# Changes to a nanobody against a Saccharopolyspora Zf-HC2 protein

The surface covered by the starting binder ran along one face of a helix and spread onto nearby strands, loops and both ends of the target chain. The target was a Zf-HC2 domain-containing protein from Saccharopolyspora, and the binder was a nanobody (VHH). All structures and binding outcomes here were computed, and none was measured.

Target sequence: MYPFHWVPANGRRHASLDKRPWGNAYPSGMVVNTLCSQEVVADATREAWLWTTCDDCNAEARRVAEAVQGAPRLSV

Starting binder, numbered sequentially rather than by an antibody scheme: QVQLVESGGGLVQPGGSLRLSCAASGRTFSSFTMNWVRQPPGKGLEWVSGISGNGRTTTYADSVEGRFTIIRDNDKKMVYLQMTSLKTEDTAVYYCAKGFIWRGYAYLIYEGQGTQVTVSS

In silico complex, binder last:
Amino acid sequence: MYPFHWVPANGRRHASLDKRPWGNAYPSGMVVNTLCSQEVVADATREAWLWTTCDDCNAEARRVAEAVQGAPRLSV
Amino acid sequence: QVQLVESGGGLVQPGGSLRLSCAASGRTFSSFTMNWVRQPPGKGLEWVSGISGNGRTTTYADSVEGRFTIIRDNDKKMVYLQMTSLKTEDTAVYYCAKGFIWRGYAYLIYEGQGTQVTVSS
Repeated sequence: MYPFHWVPANGRRHASLDKRPWGNAYPSGMVVNTLCSQEVVADATREAWLWTTCDDCNAEARRVAEAVQGAPRLSV
Repeated sequence: QVQLVESGGGLVQPGGSLRLSCAASGRTFSSFTMNWVRQPPGKGLEWVSGISGNGRTTTYADSVEGRFTIIRDNDKKMVYLQMTSLKTEDTAVYYCAKGFIWRGYAYLIYEGQGTQVTVSS
């Protein structure tokens, strides 16, 4: 399990660290900040999930996953 | 890829104020929480403050809440830590770090080389 979640928007699937309402999805119309440093409006339609993956989001999501698996962490 | 450069440290008397700056480079600055962490002399790193990618959520360690303010400027790719009411226990090397907070931990992806803050009479 990772801290980022996928969100379709603007013709691509993006990733975000933003908290999901009720813990399960970004509803259509929600403004979401992406790992590629965009502010996007979520599109939760089934068709939007078939869009291609944003390359920058994919690269940053891998860095987040690697940090969770191995990097030092600090209690907050 | 990503470089973080801290500045603004120095010697200050107890009760004084100081503003730290962090200049960031790279394409994905605004997507991550930016953090200040510090290392007091002879001690390990401790997390000080964090600010969300859009700047709307700020968090602070109990020891600095009410005295320190974290600010970010995404257009200039800058993060600041405004420190007031400084105490001798705030003496440390302060690091700016790109990362995220998850399940009670701060995970640091990149960090700078640090800037020294010394609070002494």

At the outset, binder Phe100, Trp102 and Tyr107 lay against the helix, while binder Gly104 and Ala106 paired with the backbone of the target's C-terminal tail. Each round changed the current lead, the best design up to that point, and was compared with it.

## 1. Lys98Arg

Predicted affinity following Lys98Arg turned out about the same, and lysine was kept. Both side chains formed a salt bridge with target Glu60, but arginine also sat near the positive charge of target Arg63, apparently to no advantage.

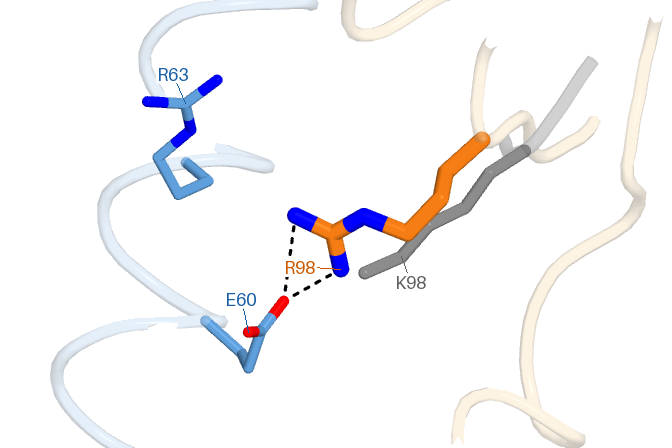
Lys98Arg beside target Glu60 and Arg63, with the old side chain in gray, the new one in orange and target residues in blue. Only one of the repeated predictions is pictured each time, with dashes for its possible hydrogen bonds; some don't hold up in repeat predictions, and the text doesn't count them.

## 2. Thr28Trp and Asn54Leu

When Thr28Trp and Asn54Leu were applied, predicted binding went up, and the variant became the current lead. Threonine had rested against target Cys36 and Glu60 and hydrogen-bonded to Ser37 and Glu60, whereas tryptophan only grazed Ser37. Leucine brushed target Asn33 from a position previously without lasting contact. These contacts did not explain the gain.

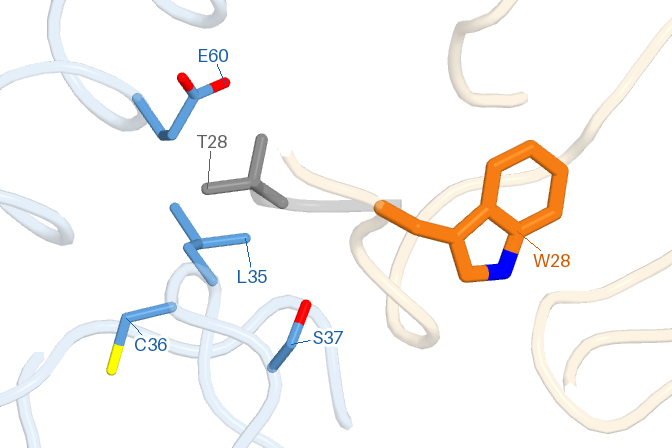
Thr28Trp with target Leu35, Cys36, Ser37 and Glu60.

## 3. Trp28Thr, Arg56Phe and Phe100Pro

Under Trp28Thr, Arg56Phe and Phe100Pro, modelled affinity moved sharply downward, and the changes were dropped. The variant could not be placed reliably on the target. Binder Phe100 had covered a hydrophobic patch of target Pro3, Val64, Ala67 and Val68. Proline may have uncovered it and bent the loop, although its effect was not isolated.

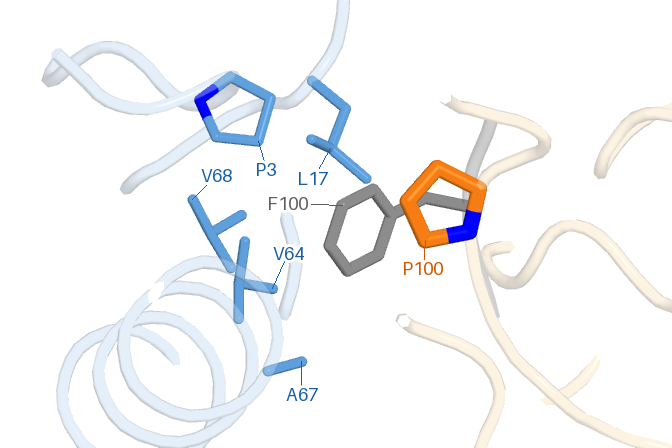
Phe100Pro, laid onto the earlier design's pose, with target Pro3, Leu17, Val64, Ala67 and Val68.

## 4. Ser31Gly

Computed affinity after Ser31Gly came out higher, and glycine was carried forward. Like serine, it only skimmed target Leu17 and Asn33 through Leu35, and it now also brushed Ser37. Elsewhere, binder Leu108 gained a backbone hydrogen bond with target Pro72. Glycine's backbone freedom may have let the binder settle more comfortably.

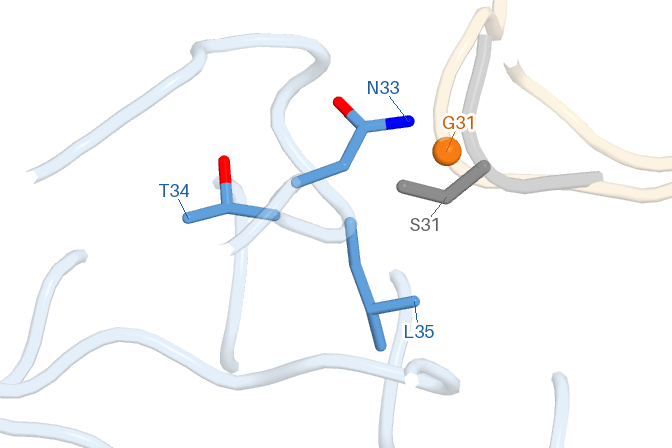
Ser31Gly with target Asn33, Thr34 and Leu35.

## 5. Ser30Gly, Thr33Pro and Arg56Gly

With Ser30Gly, Thr33Pro and Arg56Gly applied, predicted binding rose, and all three entered the current lead. Binder Gly30 kept a backbone hydrogen bond to target Ser37 but lost that to Asn33. Proline met target Leu17, a nonpolar contact that threonine had lacked, while binder position 56 still had no stable partner.

Binder Arg27 and Gly31 gained backbone hydrogen bonds to target Ser37, and binder Trp28 settled against target Glu60, although the recent bond to target Pro72 and some packing by binder Phe32 and Phe100 disappeared. The changes may jointly have reshaped the loop around Ser37.

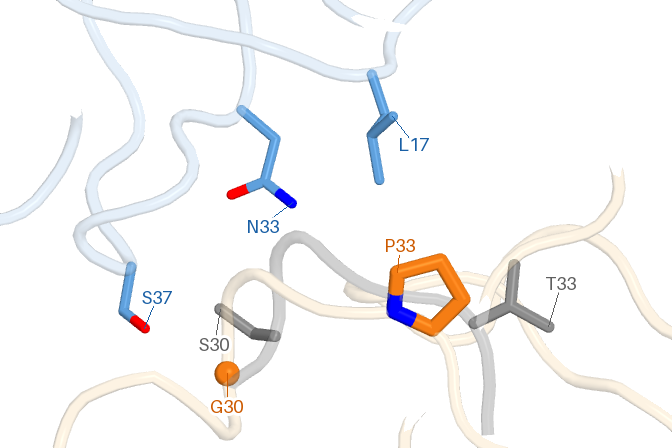
Ser30Gly and Thr33Pro with target Leu17, Asn33 and Ser37.

## 6. Ala106Trp and Ile109Tyr

Under Ala106Trp and Ile109Tyr, expected affinity fell steeply, and neither was kept. Tryptophan retained backbone pairing with the target's tail and lay against Leu74 and Val76. Tyrosine traded isoleucine's contact with target Arg63 for Glu60, Val64 and Ala67. However, binder Gly31, Phe32 and Pro33 all lost contacts, suggesting that the added bulk displaced their loop.

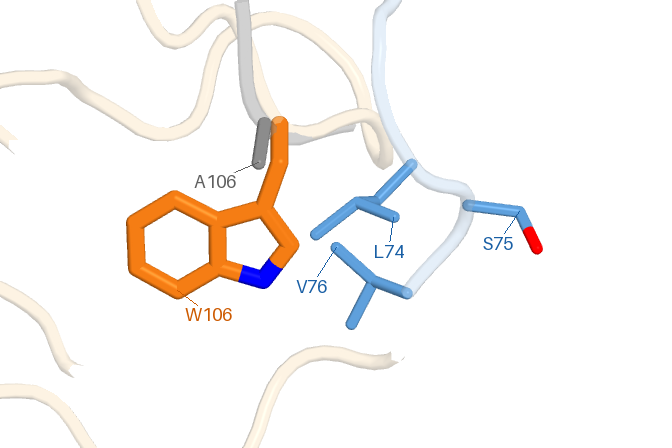
Ala106Trp with target Leu74, Ser75 and Val76.

## 7. Gly31Asn, Pro33Leu and Tyr105Glu

Predicted affinity following Gly31Asn, Pro33Leu and Tyr105Glu turned out far lower, so the current lead stood. Asparagine bonded to target Asp18 instead of Ser37, and leucine lost target Leu17. Glutamate gave up tyrosine's packing against target Arg73, Leu74 and Ser75, and binder Val37, Leu45 and Trp47 also lost contacts with that tail. A charged side chain was plausibly a poor cover for Leu74, though any of the changes could have contributed.

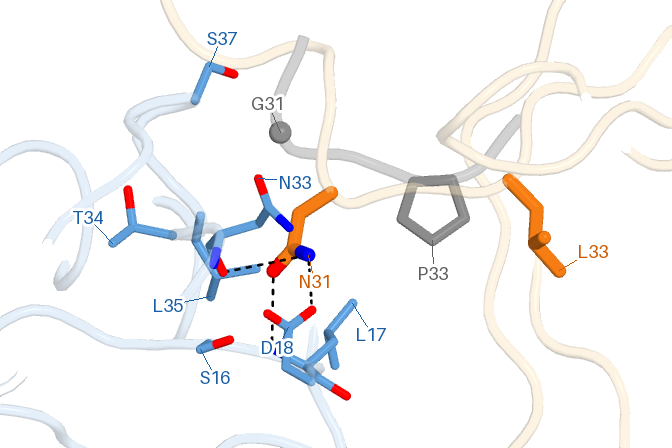
Gly31Asn and Pro33Leu with target residues including Leu17, Asp18, Asn33 and Ser37.

## 8. Trp28Thr, Gly56Phe and Ala106Val

When Trp28Thr, Gly56Phe and Ala106Val were introduced, modelled binding went down, and they were set aside. Threonine still touched target Glu60 but lacked the backbone bond to Ser37, and phenylalanine found no lasting partner. Valine kept its backbone bond with target Leu74, while binder Tyr105 lost contact with that residue. Either loss may have mattered.

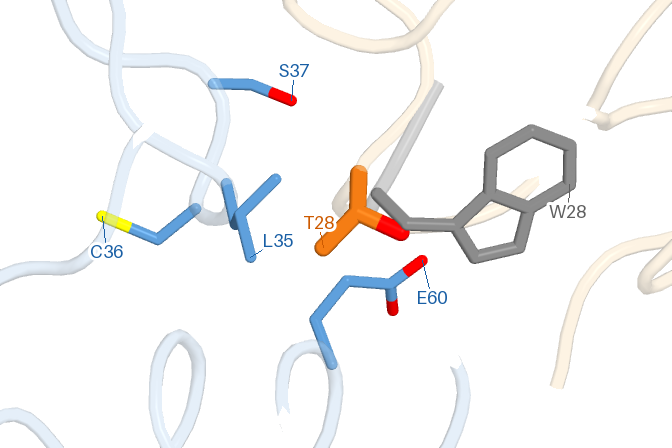
Trp28Thr with target Leu35, Cys36, Ser37 and Glu60.

## 9. Gly31Met

Under Gly31Met, computed affinity hardly moved, and glycine stayed. Methionine leaned on target Ser37 in place of glycine's backbone hydrogen bond, and binder Arg27 also lost its bond there. The new packing may have offset these losses, so small size did not appear essential.

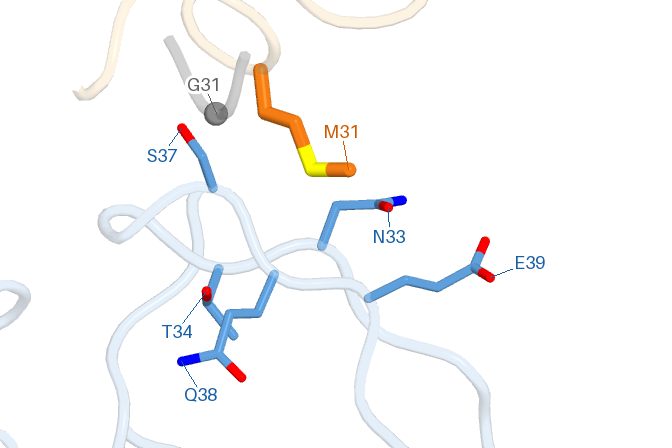
Gly31Met with target Asn33, Thr34, Ser37, Gln38 and Glu39.

## 10. Gly104Phe and Tyr107Ile

Predicted affinity after Gly104Phe and Tyr107Ile came out lower, and both were dropped. Phenylalanine preserved the backbone bond with target Val76. Isoleucine still met target Ala67, Val68 and Arg73 but could not supply tyrosine's hydrogen bond to Arg73, a possible cause of the decline. Binder Phe100 also lost target Ala67.

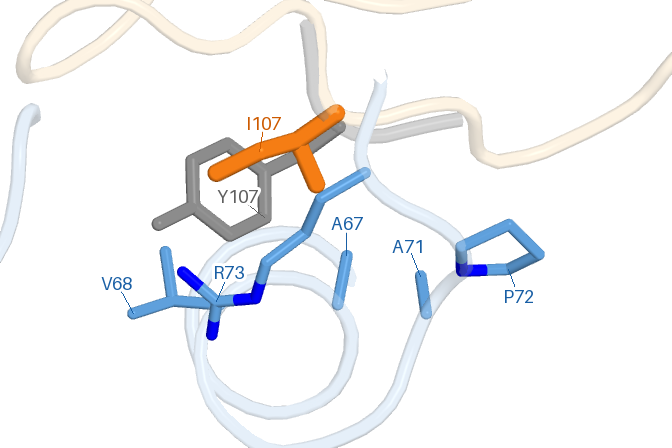
Tyr107Ile with target Ala67, Val68, Ala71, Pro72 and Arg73.

## 11. Tyr107Gln and Ile109Tyr

With Tyr107Gln and Ile109Tyr applied, expected binding went far down, and the current lead was retained. No dependable bound arrangement emerged. Glutamine removed a ring that had spanned the target's helix and tail, while tyrosine added bulk where isoleucine had touched target Arg63. Ile109Tyr had also featured in round 6, but neither round isolated it.

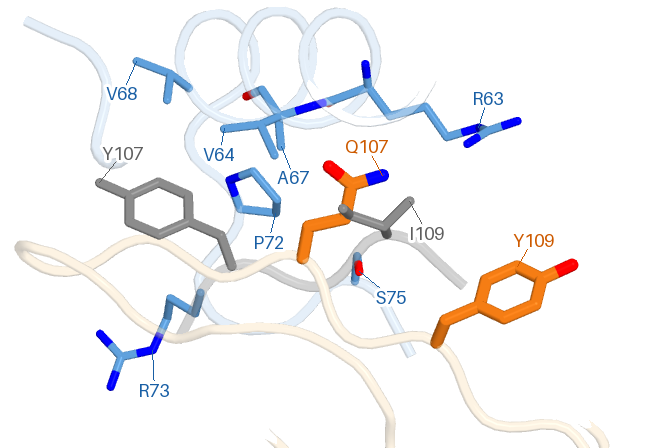
Tyr107Gln and Ile109Tyr with target residues including Arg63, Ala67, Val68 and Arg73.

## 12. Pro33Trp

Under Pro33Trp, modelled affinity moved downward, and proline was kept. Tryptophan lost proline's contact with target Leu17 and formed no stable replacement. Binder Phe32 and Phe100 gained packing, but Arg27 and Gly31 lost their bonds to target Ser37. This suggested that proline helped hold the loop in shape.

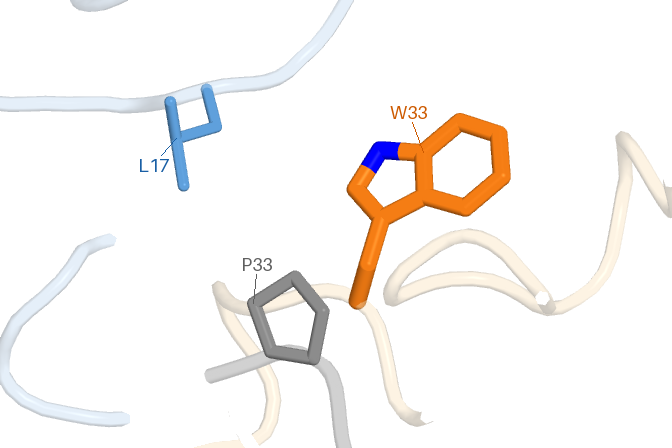
Pro33Trp with target Leu17.

## 13. Gly30Asp and Tyr107Phe

Computed affinity following Gly30Asp and Tyr107Phe turned out lower, and neither was adopted. Aspartate kept the backbone bond to target Ser37, but binder Arg27 and Trp28 lost theirs. Phenylalanine preserved tyrosine's packing but, lacking the hydroxyl, made no hydrogen bond to target Arg73. Both sites could have contributed.

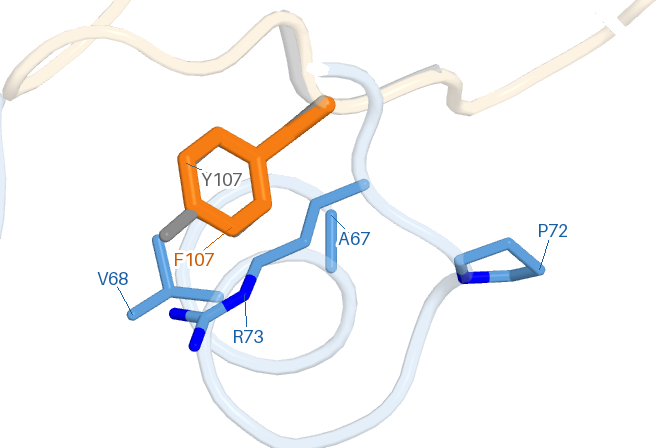
Tyr107Phe with target Ala67, Val68, Pro72 and Arg73.

## 14. Trp102Val

When Trp102Val was applied, predicted binding dropped sharply, so tryptophan remained. Its broad ring had reached target Met1, Tyr2, Pro3 and Val68, whereas valine reached only Pro3. Binder Gly31 and Leu54 also lost contacts. Valine was probably too small to bridge the target's N-terminus and helix.

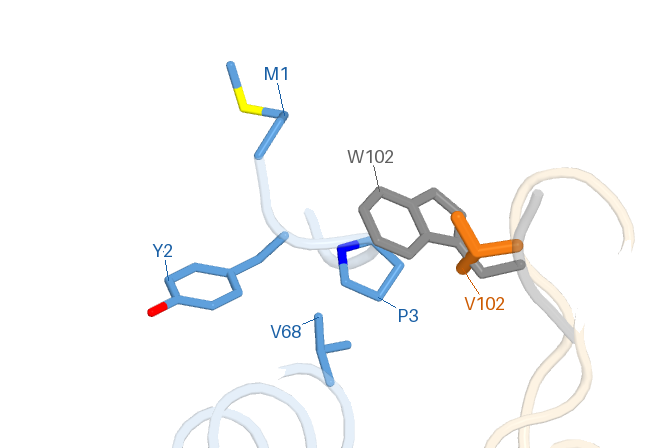
Trp102Val with target Met1, Tyr2, Pro3 and Val68.

## 15. Phe100Val, Gly104Phe and Tyr107Trp

Under Phe100Val, Gly104Phe and Tyr107Trp, expected affinity moved far downward, and the variant was discarded. Its placement was too uncertain to assign contacts. Binder Phe100 and Tyr107 had shared target Ala67 and Val68, so shrinking one while enlarging the other may have spoiled their fit.

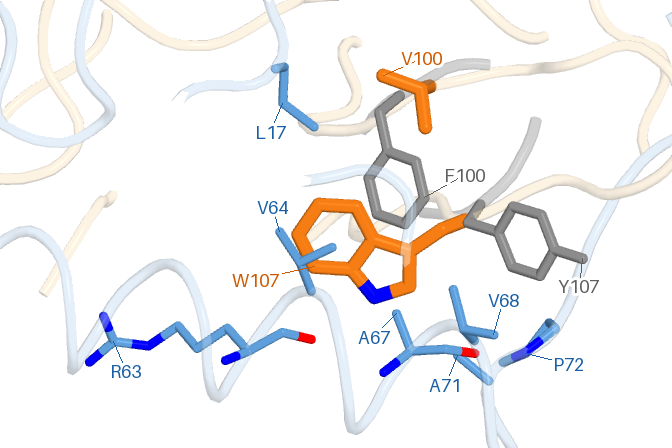
Tyr107Trp and Phe100Val, laid onto the earlier design's pose, with target residues including Val64, Ala67 and Val68.

## 16. Trp28Lys, Phe100Tyr and Ile109Val

Predicted affinity after Trp28Lys, Phe100Tyr and Ile109Val came out much lower, and none was kept. Lysine formed a salt bridge with target Asp56 but left Ser37 and Glu60. Tyrosine touched target Leu17 and Val64 while losing Pro3, Ala67 and Val68, and valine lost target Arg63. Among these changes, the added hydroxyl may have been a poor match for the hydrophobic patch.

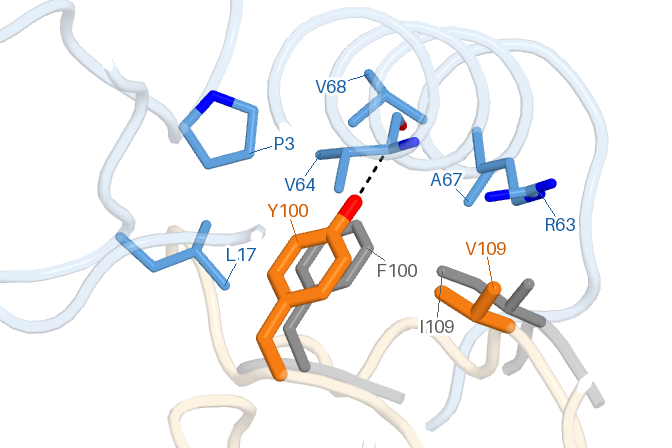
Phe100Tyr and Ile109Val with target Pro3, Leu17, Arg63, Val64, Ala67 and Val68.

## The resulting design and the target's preferences

The best design came from round 5 and was predicted to bind far better than the start, with moderate confidence in its modelled interface. It carried Thr28Trp, Ser30Gly, Ser31Gly, Thr33Pro, Asn54Leu and Arg56Gly.

Final binder: QVQLVESGGGLVQPGGSLRLSCAASGRWFGGFPMNWVRQPPGKGLEWVSGISGLGGTTTYADSVEGRFTIIRDNDKKMVYLQMTSLKTEDTAVYYCAKGFIWRGYAYLIYEGQGTQVTVSS

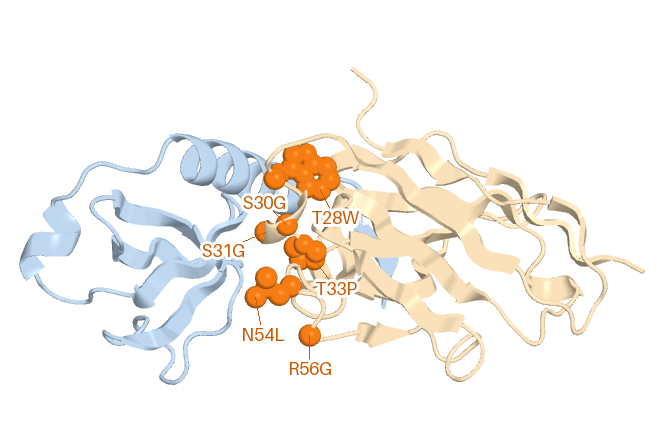
The whole final complex, with the target in pale blue, the binder in pale orange and side chains that differ from the start as orange spheres.

The predictions favored aromatic cover for the target's helix and N-terminus: binder Trp102, Phe100, and Tyr107 with its hydrogen bond to target Arg73. Of these, only Trp102 was tested alone. Along the target's tail, they favored backbone pairing through binder Gly104 and Ala106, with Tyr105 against target Leu74. Opposite target Glu60, either lysine or arginine served at binder position 98.

They also favored a binder loop that offered its backbone to target Ser37, with Trp28, Gly30, glycine or methionine at 31, and Pro33 against target Leu17. The clearest changes to avoid were shrinking Trp102 and replacing Pro33 with a bulky residue. On the weaker evidence of combined changes, the predictions also disfavored replacing binder Phe100 or Tyr107, placing a negative charge at 105, and adding bulk at 104, 106 or 109.